User: The target is Toyonsin, from Bacillus: MINTAWKIIKALQKYGTKAYNVIKKGGQAMYDSFMAAKAKGWTHAAWWLVEHGSTLGTFYDLLKAAGLID
The starting nanobody is: QVQLQESGGGLVQAGGSLRLSCTASGRTSSILVMGWFRQAPGKEREFVATVLVFDGTADYADSVKGRFTISRDNAKNTVYLQMNSLKPEDTAVYYCAALAVGPNRYAPGKTYWGQGTQVTVSS

Advisor: All structures and outcomes here are computed predictions, plausible but untested by measurement.

User: Numbering the nanobody sequentially, are G56D, V101P and R105G together harmful or helpful to the complex?

Advisor: Harmful, by prediction. In CDR3, Arg105 lies against target Thr4, Leu56, Gly57 and Tyr60 and makes a backbone hydrogen bond with Gly57; glycine only grazes Leu56. Pro101 gives up valine's contacts with target Met1 and Ile2, while position 56 has no steady contact either way. Losing the long side chain at 105 is a plausible cause, though not isolated.

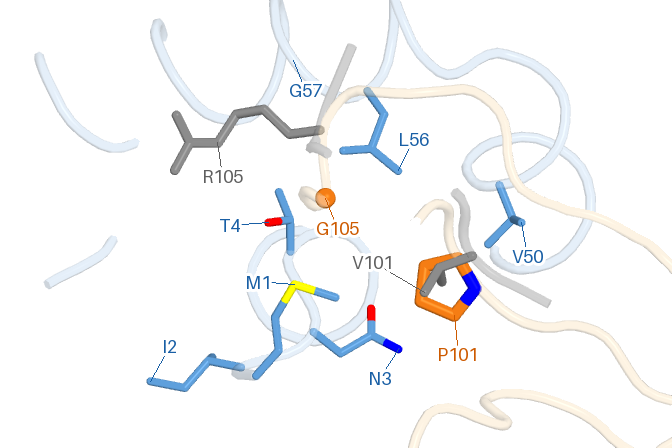
R105G and V101P near target Met1, Ile2, Thr4 and Gly57, with old side chains gray, new ones orange and target residues blue. Dashes in these pictures mark polar contacts in a single prediction; a bond that most other predictions lack is treated as absent in the text.

User: Do T50I and L52Y tend to improve or spoil binding?

Advisor: They are predicted to spoil it badly, leaving no reliable placement on the target. In CDR2, Thr50 hydrogen-bonds to target Thr43 and touches Trp47, and Leu52 also rests against Thr43. Isoleucine lacks the hydroxyl and tyrosine may be too bulky; either could be responsible.

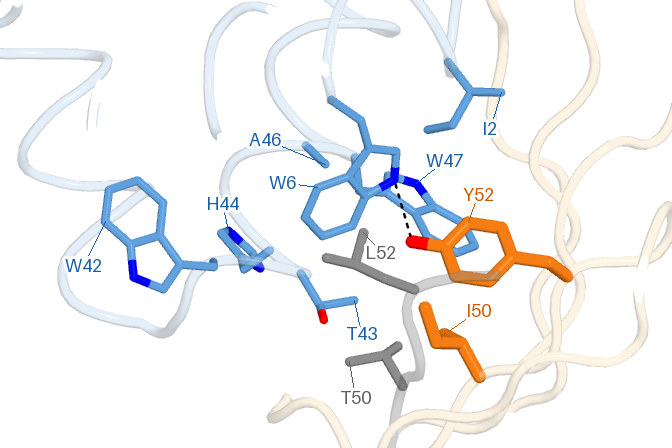
T50I and L52Y near target Thr43 and Trp47.

User: Should S30M with G109W bind better or worse than the parent sequence?

Advisor: Worse; predicted binding drops. Position 30 only brushes target Ile2 either way. Trp109 touches target Val50 but loses glycine's backbone hydrogen bond to it, and binder Arg105 lets go of target Gly57 and Tyr60. The large ring may displace CDR3.

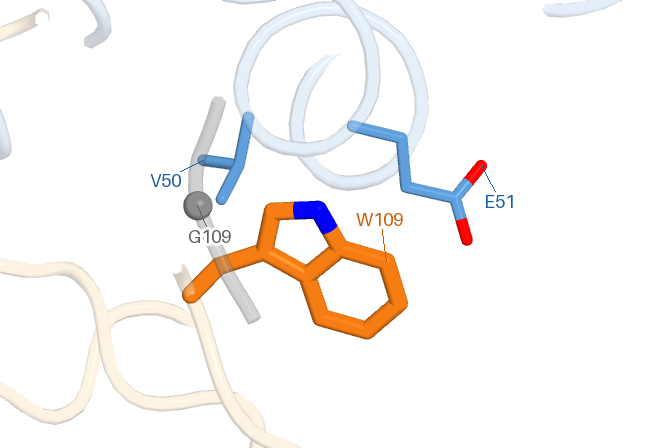
G109W near target Val50 and Glu51.

User: Are L99V and V101P harmful or helpful?

Advisor: Helpful in the model, so this mutant becomes the parent sequence. Val99 keeps leucine's contacts with target Trp47 and Val50, while Pro101 trades Met1, Ile2 and Val50 for Asn3. Binder Phe37, Leu52 and Asp55 gain contacts with target Trp47, Trp6's fellow aromatic Trp42, and Trp6, respectively, although binder Thr111 loses its hydrogen bond to Trp47. A smaller residue and a stiffer loop may seat CDR3 better, but neither edit can claim the credit alone.

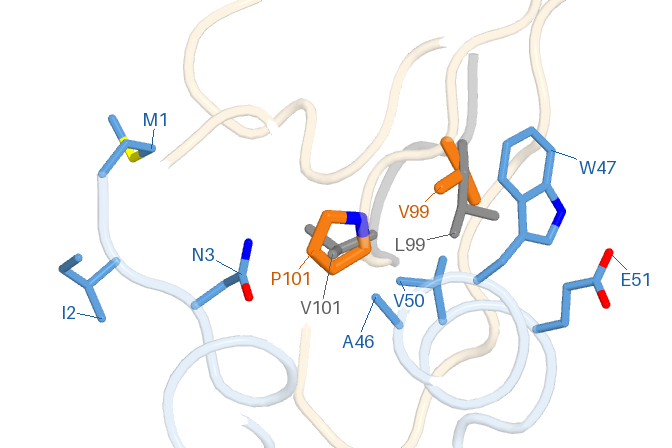
L99V and V101P near target Asn3, Trp47 and Val50.

User: Does R105K tend to improve or spoil binding?

Advisor: It seems to do neither in the predictions, so Arg105 stays. Lysine, also long and positive, keeps the contacts with target Thr4, Gly57 and Tyr60, the backbone hydrogen bond, and the salt bridge that arginine now makes with Asp61.

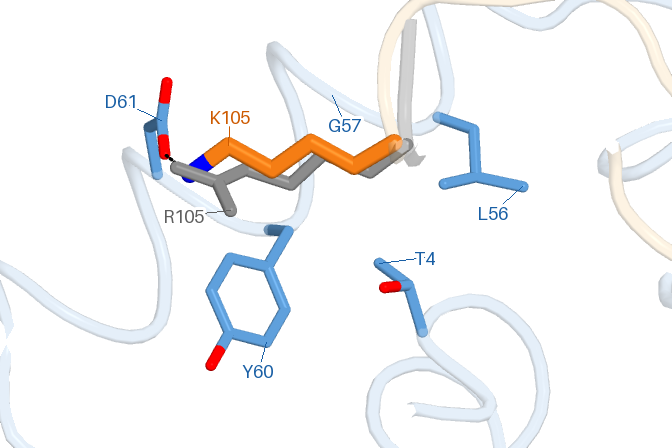
R105K near target Thr4, Tyr60 and Asp61.

User: Would a mutant with L32S and V33A bind better or worse?

Advisor: Much worse, the model predicts. In CDR1, Leu32 sits against target Trp6 and Ala46, whereas serine holds no steady contact. Ala33 still reaches target Trp47. Shrinking both side chains probably leaves this hydrophobic surface poorly covered.

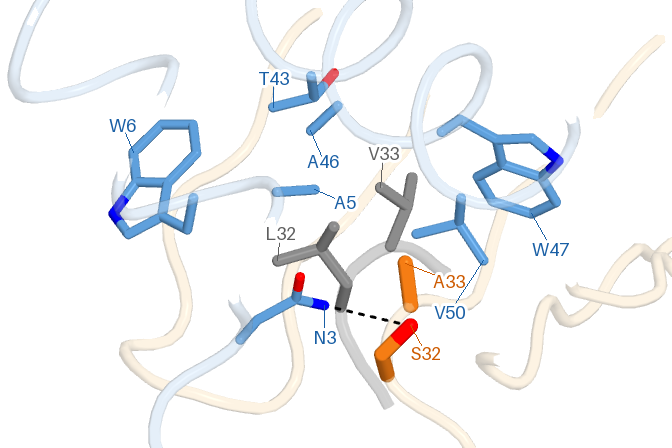
L32S and V33A near target Trp6, Ala46 and Trp47.

User: Is L52D harmful or helpful?

Advisor: Very harmful by prediction, with no dependable binding arrangement. Leu52 nestles against target Trp42 and Thr43. Aspartate probably puts a charge where a nonpolar side chain is needed.

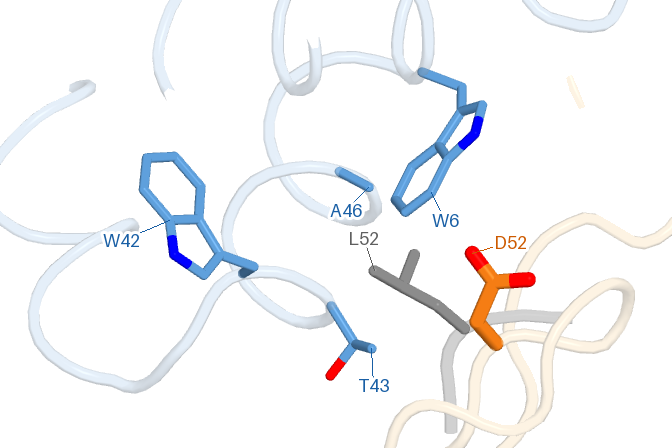
L52D near target Trp42 and Thr43.

User: Do L52Q and A58M tend to improve or spoil binding?

Advisor: They are expected to spoil it severely, and the complex cannot be modelled with confidence. Ala58 only skims target Thr43, whereas Leu52 covers Trp42 and Thr43. Glutamine is neutral but polar, which fits a need for leucine's hydrophobicity, though Met58 may contribute.

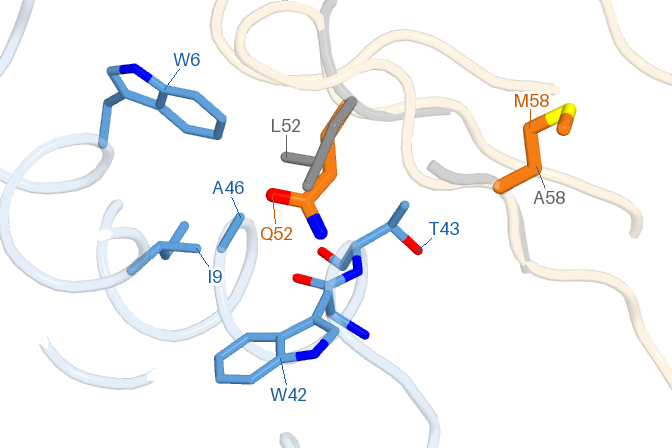
L52Q and A58M, laid onto the parent sequence's pose, near target Trp42 and Thr43.

User: Should I expect T111E to bind better or worse?

Advisor: Far worse; predicted binding falls sharply. Glutamate keeps threonine's contact with target Trp47 and adds a hydrogen bond to it, but brings a negative charge close to target Glu51. Repulsion probably outweighs the new bond. Binder Leu52 and Asp59 also lose touch with target Trp42 and His44, respectively.

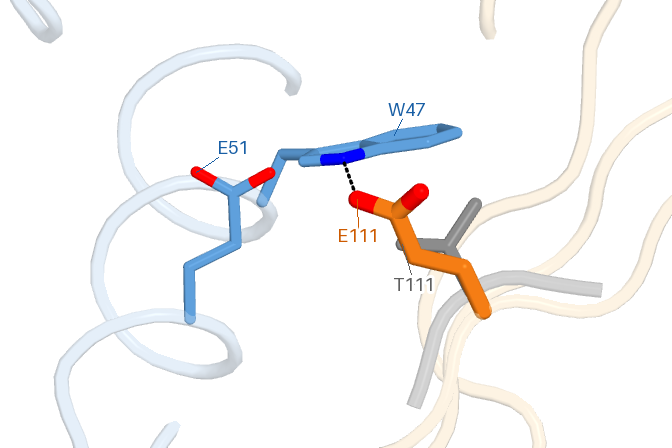
T111E near target Trp47 and Glu51.

User: Are L32R, D59H and R105A harmful or helpful?

Advisor: Strongly harmful in the model, which finds no convincing fit. Asp59 hydrogen-bonds to the backbone of target Trp42 and Thr43 and to the Thr43 side chain, a role histidine is unlikely to copy. The mutant also puts a charge at hydrophobic position 32 and removes the salt bridge to target Asp61, so the blame cannot be assigned.

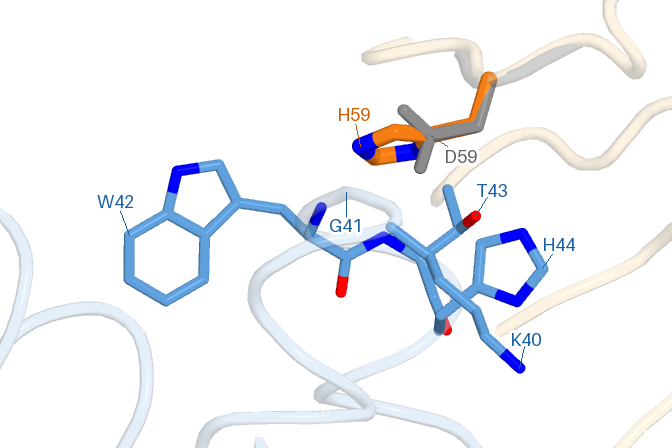
D59H, laid onto the parent sequence's pose, near target Trp42, Thr43 and His44.

User: Do F54G, R105K and P108N tend to improve or spoil binding?

Advisor: They tend to improve predicted binding, and all are carried forward. Pro108 only grazes target Val50 and Gly53, while asparagine contacts Glu51 and hydrogen-bonds to the Gly53 backbone. Gly54 gives up phenylalanine's hold on target Met1 and Trp6, but binder Leu52 shifts from Trp42 to Trp6, and binder Asp55 gains a salt bridge with target Lys10. Binder Thr111 regains its bond to target Trp47. Lys105 preserves arginine's contacts and was neutral alone, so the gain probably comes from one or both of the other edits.

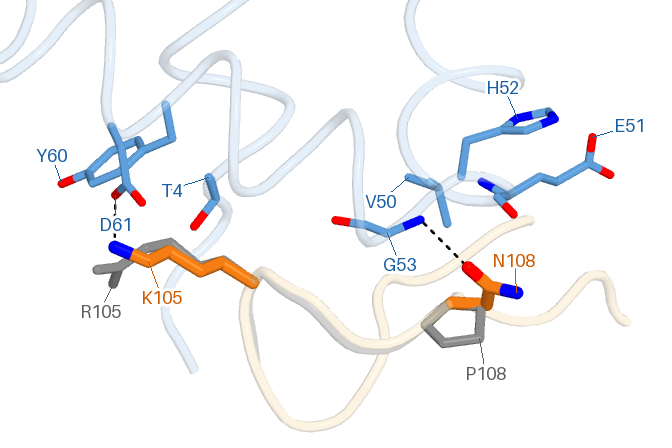
R105K and P108N near target Glu51, Gly53 and Asp61.

User: Would L32P, A100V and G109S make it bind better or worse?

Advisor: Much worse by prediction, with no trustworthy placement. Proline removes the leucine that meets target Trp6 and Ala46, and may distort CDR1. Ala100 hardly reaches target Val50, while Gly109 forms a backbone hydrogen bond with it, so added bulk could disturb CDR3 too.

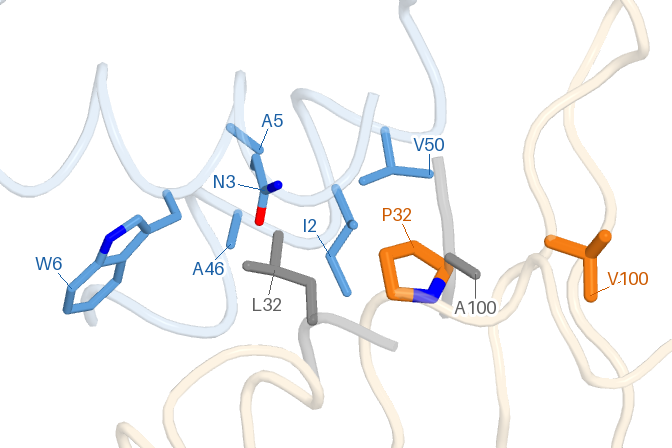
L32P and A100V near target Trp6, Ala46 and Val50.

User: Are T57K, A98Y and G109S harmful or helpful?

Advisor: Harmful, the model suggests. Positions 57 and 98 make only glancing contacts before and after. Ser109 touches target Glu51 but loses the backbone bond to Val50, and binder Lys105 loses its own to target Gly57. This resembles the tryptophan mutant and suggests the loop needs glycine at 109, although neither mutant isolates that edit.

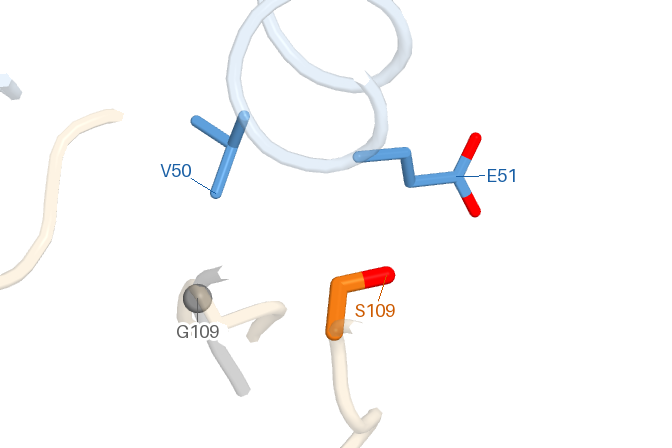
G109S near target Val50 and Glu51, with the old binder laid onto the new pose.

User: Do P101A, K105G and N108P tend to improve or spoil binding?

Advisor: They tend to spoil it in the predictions. Gly105 loses the salt bridge to target Asp61 and the contacts with Gly57 and Tyr60, and Pro108 cannot donate asparagine's hydrogen bond to Gly53. Position 101 makes only light contact either way. Binder Thr111 also loses its bonds to target Trp47 and Glu51, so CDR3 probably grips more loosely.

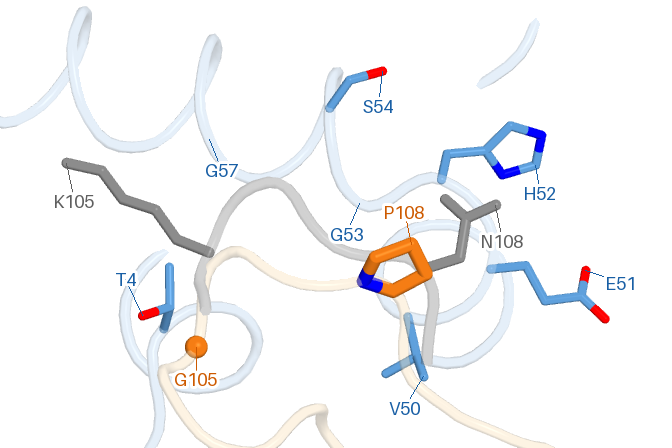
K105G and N108P near target Thr4, Glu51, Gly53 and Gly57.

User: Should S30T, L32P and G109Y bind better or worse?

Advisor: Far worse is the prediction, and no credible complex emerges. Ser30 only brushes target Asn3. The likelier causes are losing Leu32 against target Trp6 and Ala46, or forcing tyrosine in where Gly109 bonds to target Val50.

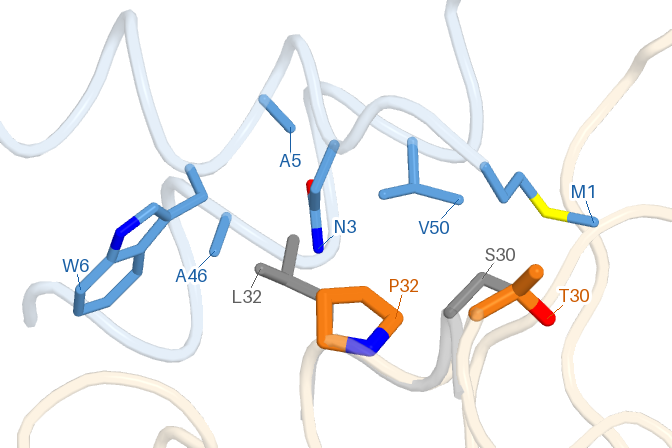
L32P and S30T, laid onto the parent sequence's pose, near target Asn3, Trp6 and Ala46.

User: Is G102S harmful or helpful?

Advisor: Helpful by prediction, and it joins the parent sequence. Neither residue makes steady contact with the target. Binder Pro101 settles against target Val50 and binder Asn108 adds a hydrogen bond to the target Glu51 backbone, while binder Thr111 loses its contacts. Serine may restrain the loop, but the contacts do not clearly explain the gain.

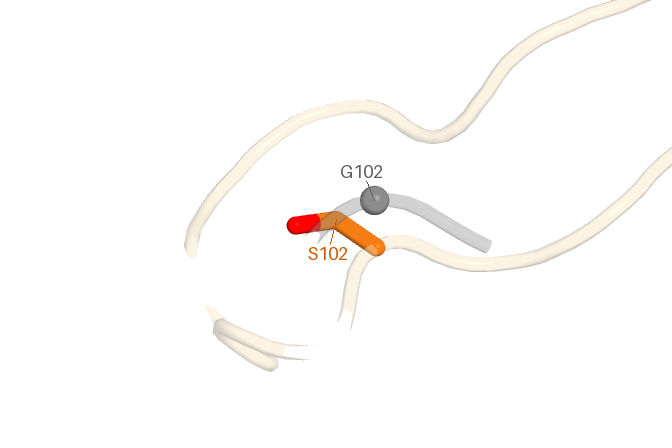
G102S, with no target residue close enough to be drawn.

User: Do D55S and D59T tend to improve or spoil binding?

Advisor: They are predicted to spoil it greatly. Ser55 still touches target Trp6 but loses the salt bridge to Lys10. Thr59 keeps a hydrogen bond to target Thr43, yet loses aspartate's bonds to the Trp42 and Thr43 backbone and its contacts with Gly41 and His44. Both carboxylates may matter.

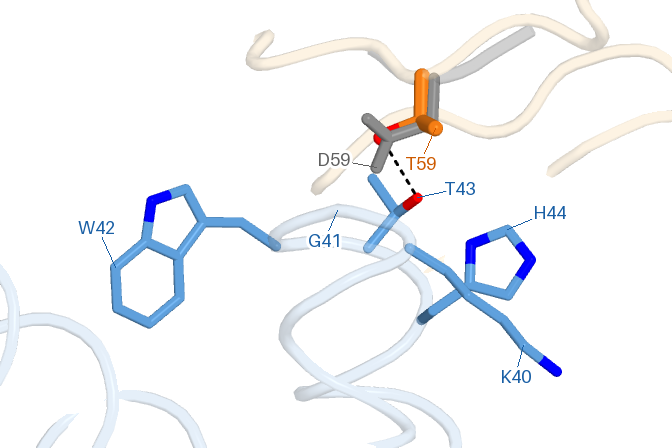
D59T near target Gly41, Trp42, Thr43 and His44.

User: Which design comes out best?

Advisor: The one carrying F54G, L99V, P101 from V101P, G102S, R105K and P108N, which is predicted to bind far better than the start, with a confidently modelled interface.
Its sequence is: QVQLQESGGGLVQAGGSLRLSCTASGRTSSILVMGWFRQAPGKEREFVATVLVGDGTADYADSVKGRFTISRDNAKNTVYLQMNSLKPEDTAVYYCAAVAPSPNKYANGKTYWGQGTQVTVSS

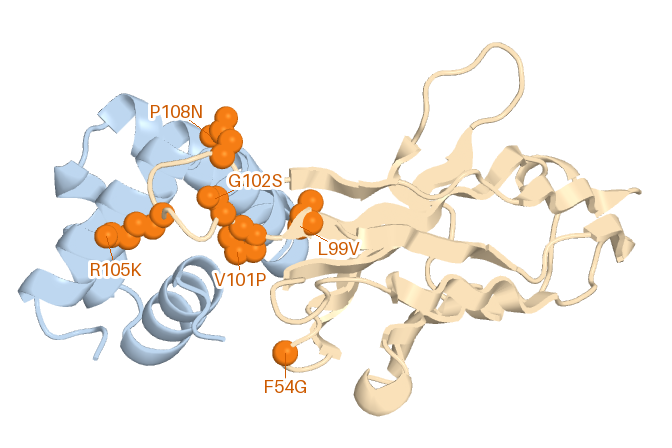
The final complex, with the target pale blue, the binder pale orange and side chains that differ from the start as orange spheres.

User: What does this target want from a binder?

Advisor: The predictions favor nonpolar side chains over its hydrophobic face: binder Leu32 and Leu52 against target Trp6, and binder Val33, Phe37, Ala97 and Val99 around target Trp47, with binder Pro101 beside target Val50.

They also favor well-placed polar partners. Binder Thr50 and Asp59 hydrogen-bond around target Thr43, binder Asp55 pairs with target Lys10, and lysine or arginine at 105 reaches target Asp61. In CDR3, Tyr106, Asn108 and Gly109 bond to the target backbone from Val50 to Ser54, and Ser102 appears to help indirectly.

The predictions argue against charge at 52 and an acid at 111, near target Glu51. On less direct evidence from combined edits, they also disfavor replacing Leu32, Asp59 or Gly109, or cutting away the long, positive side chain at 105.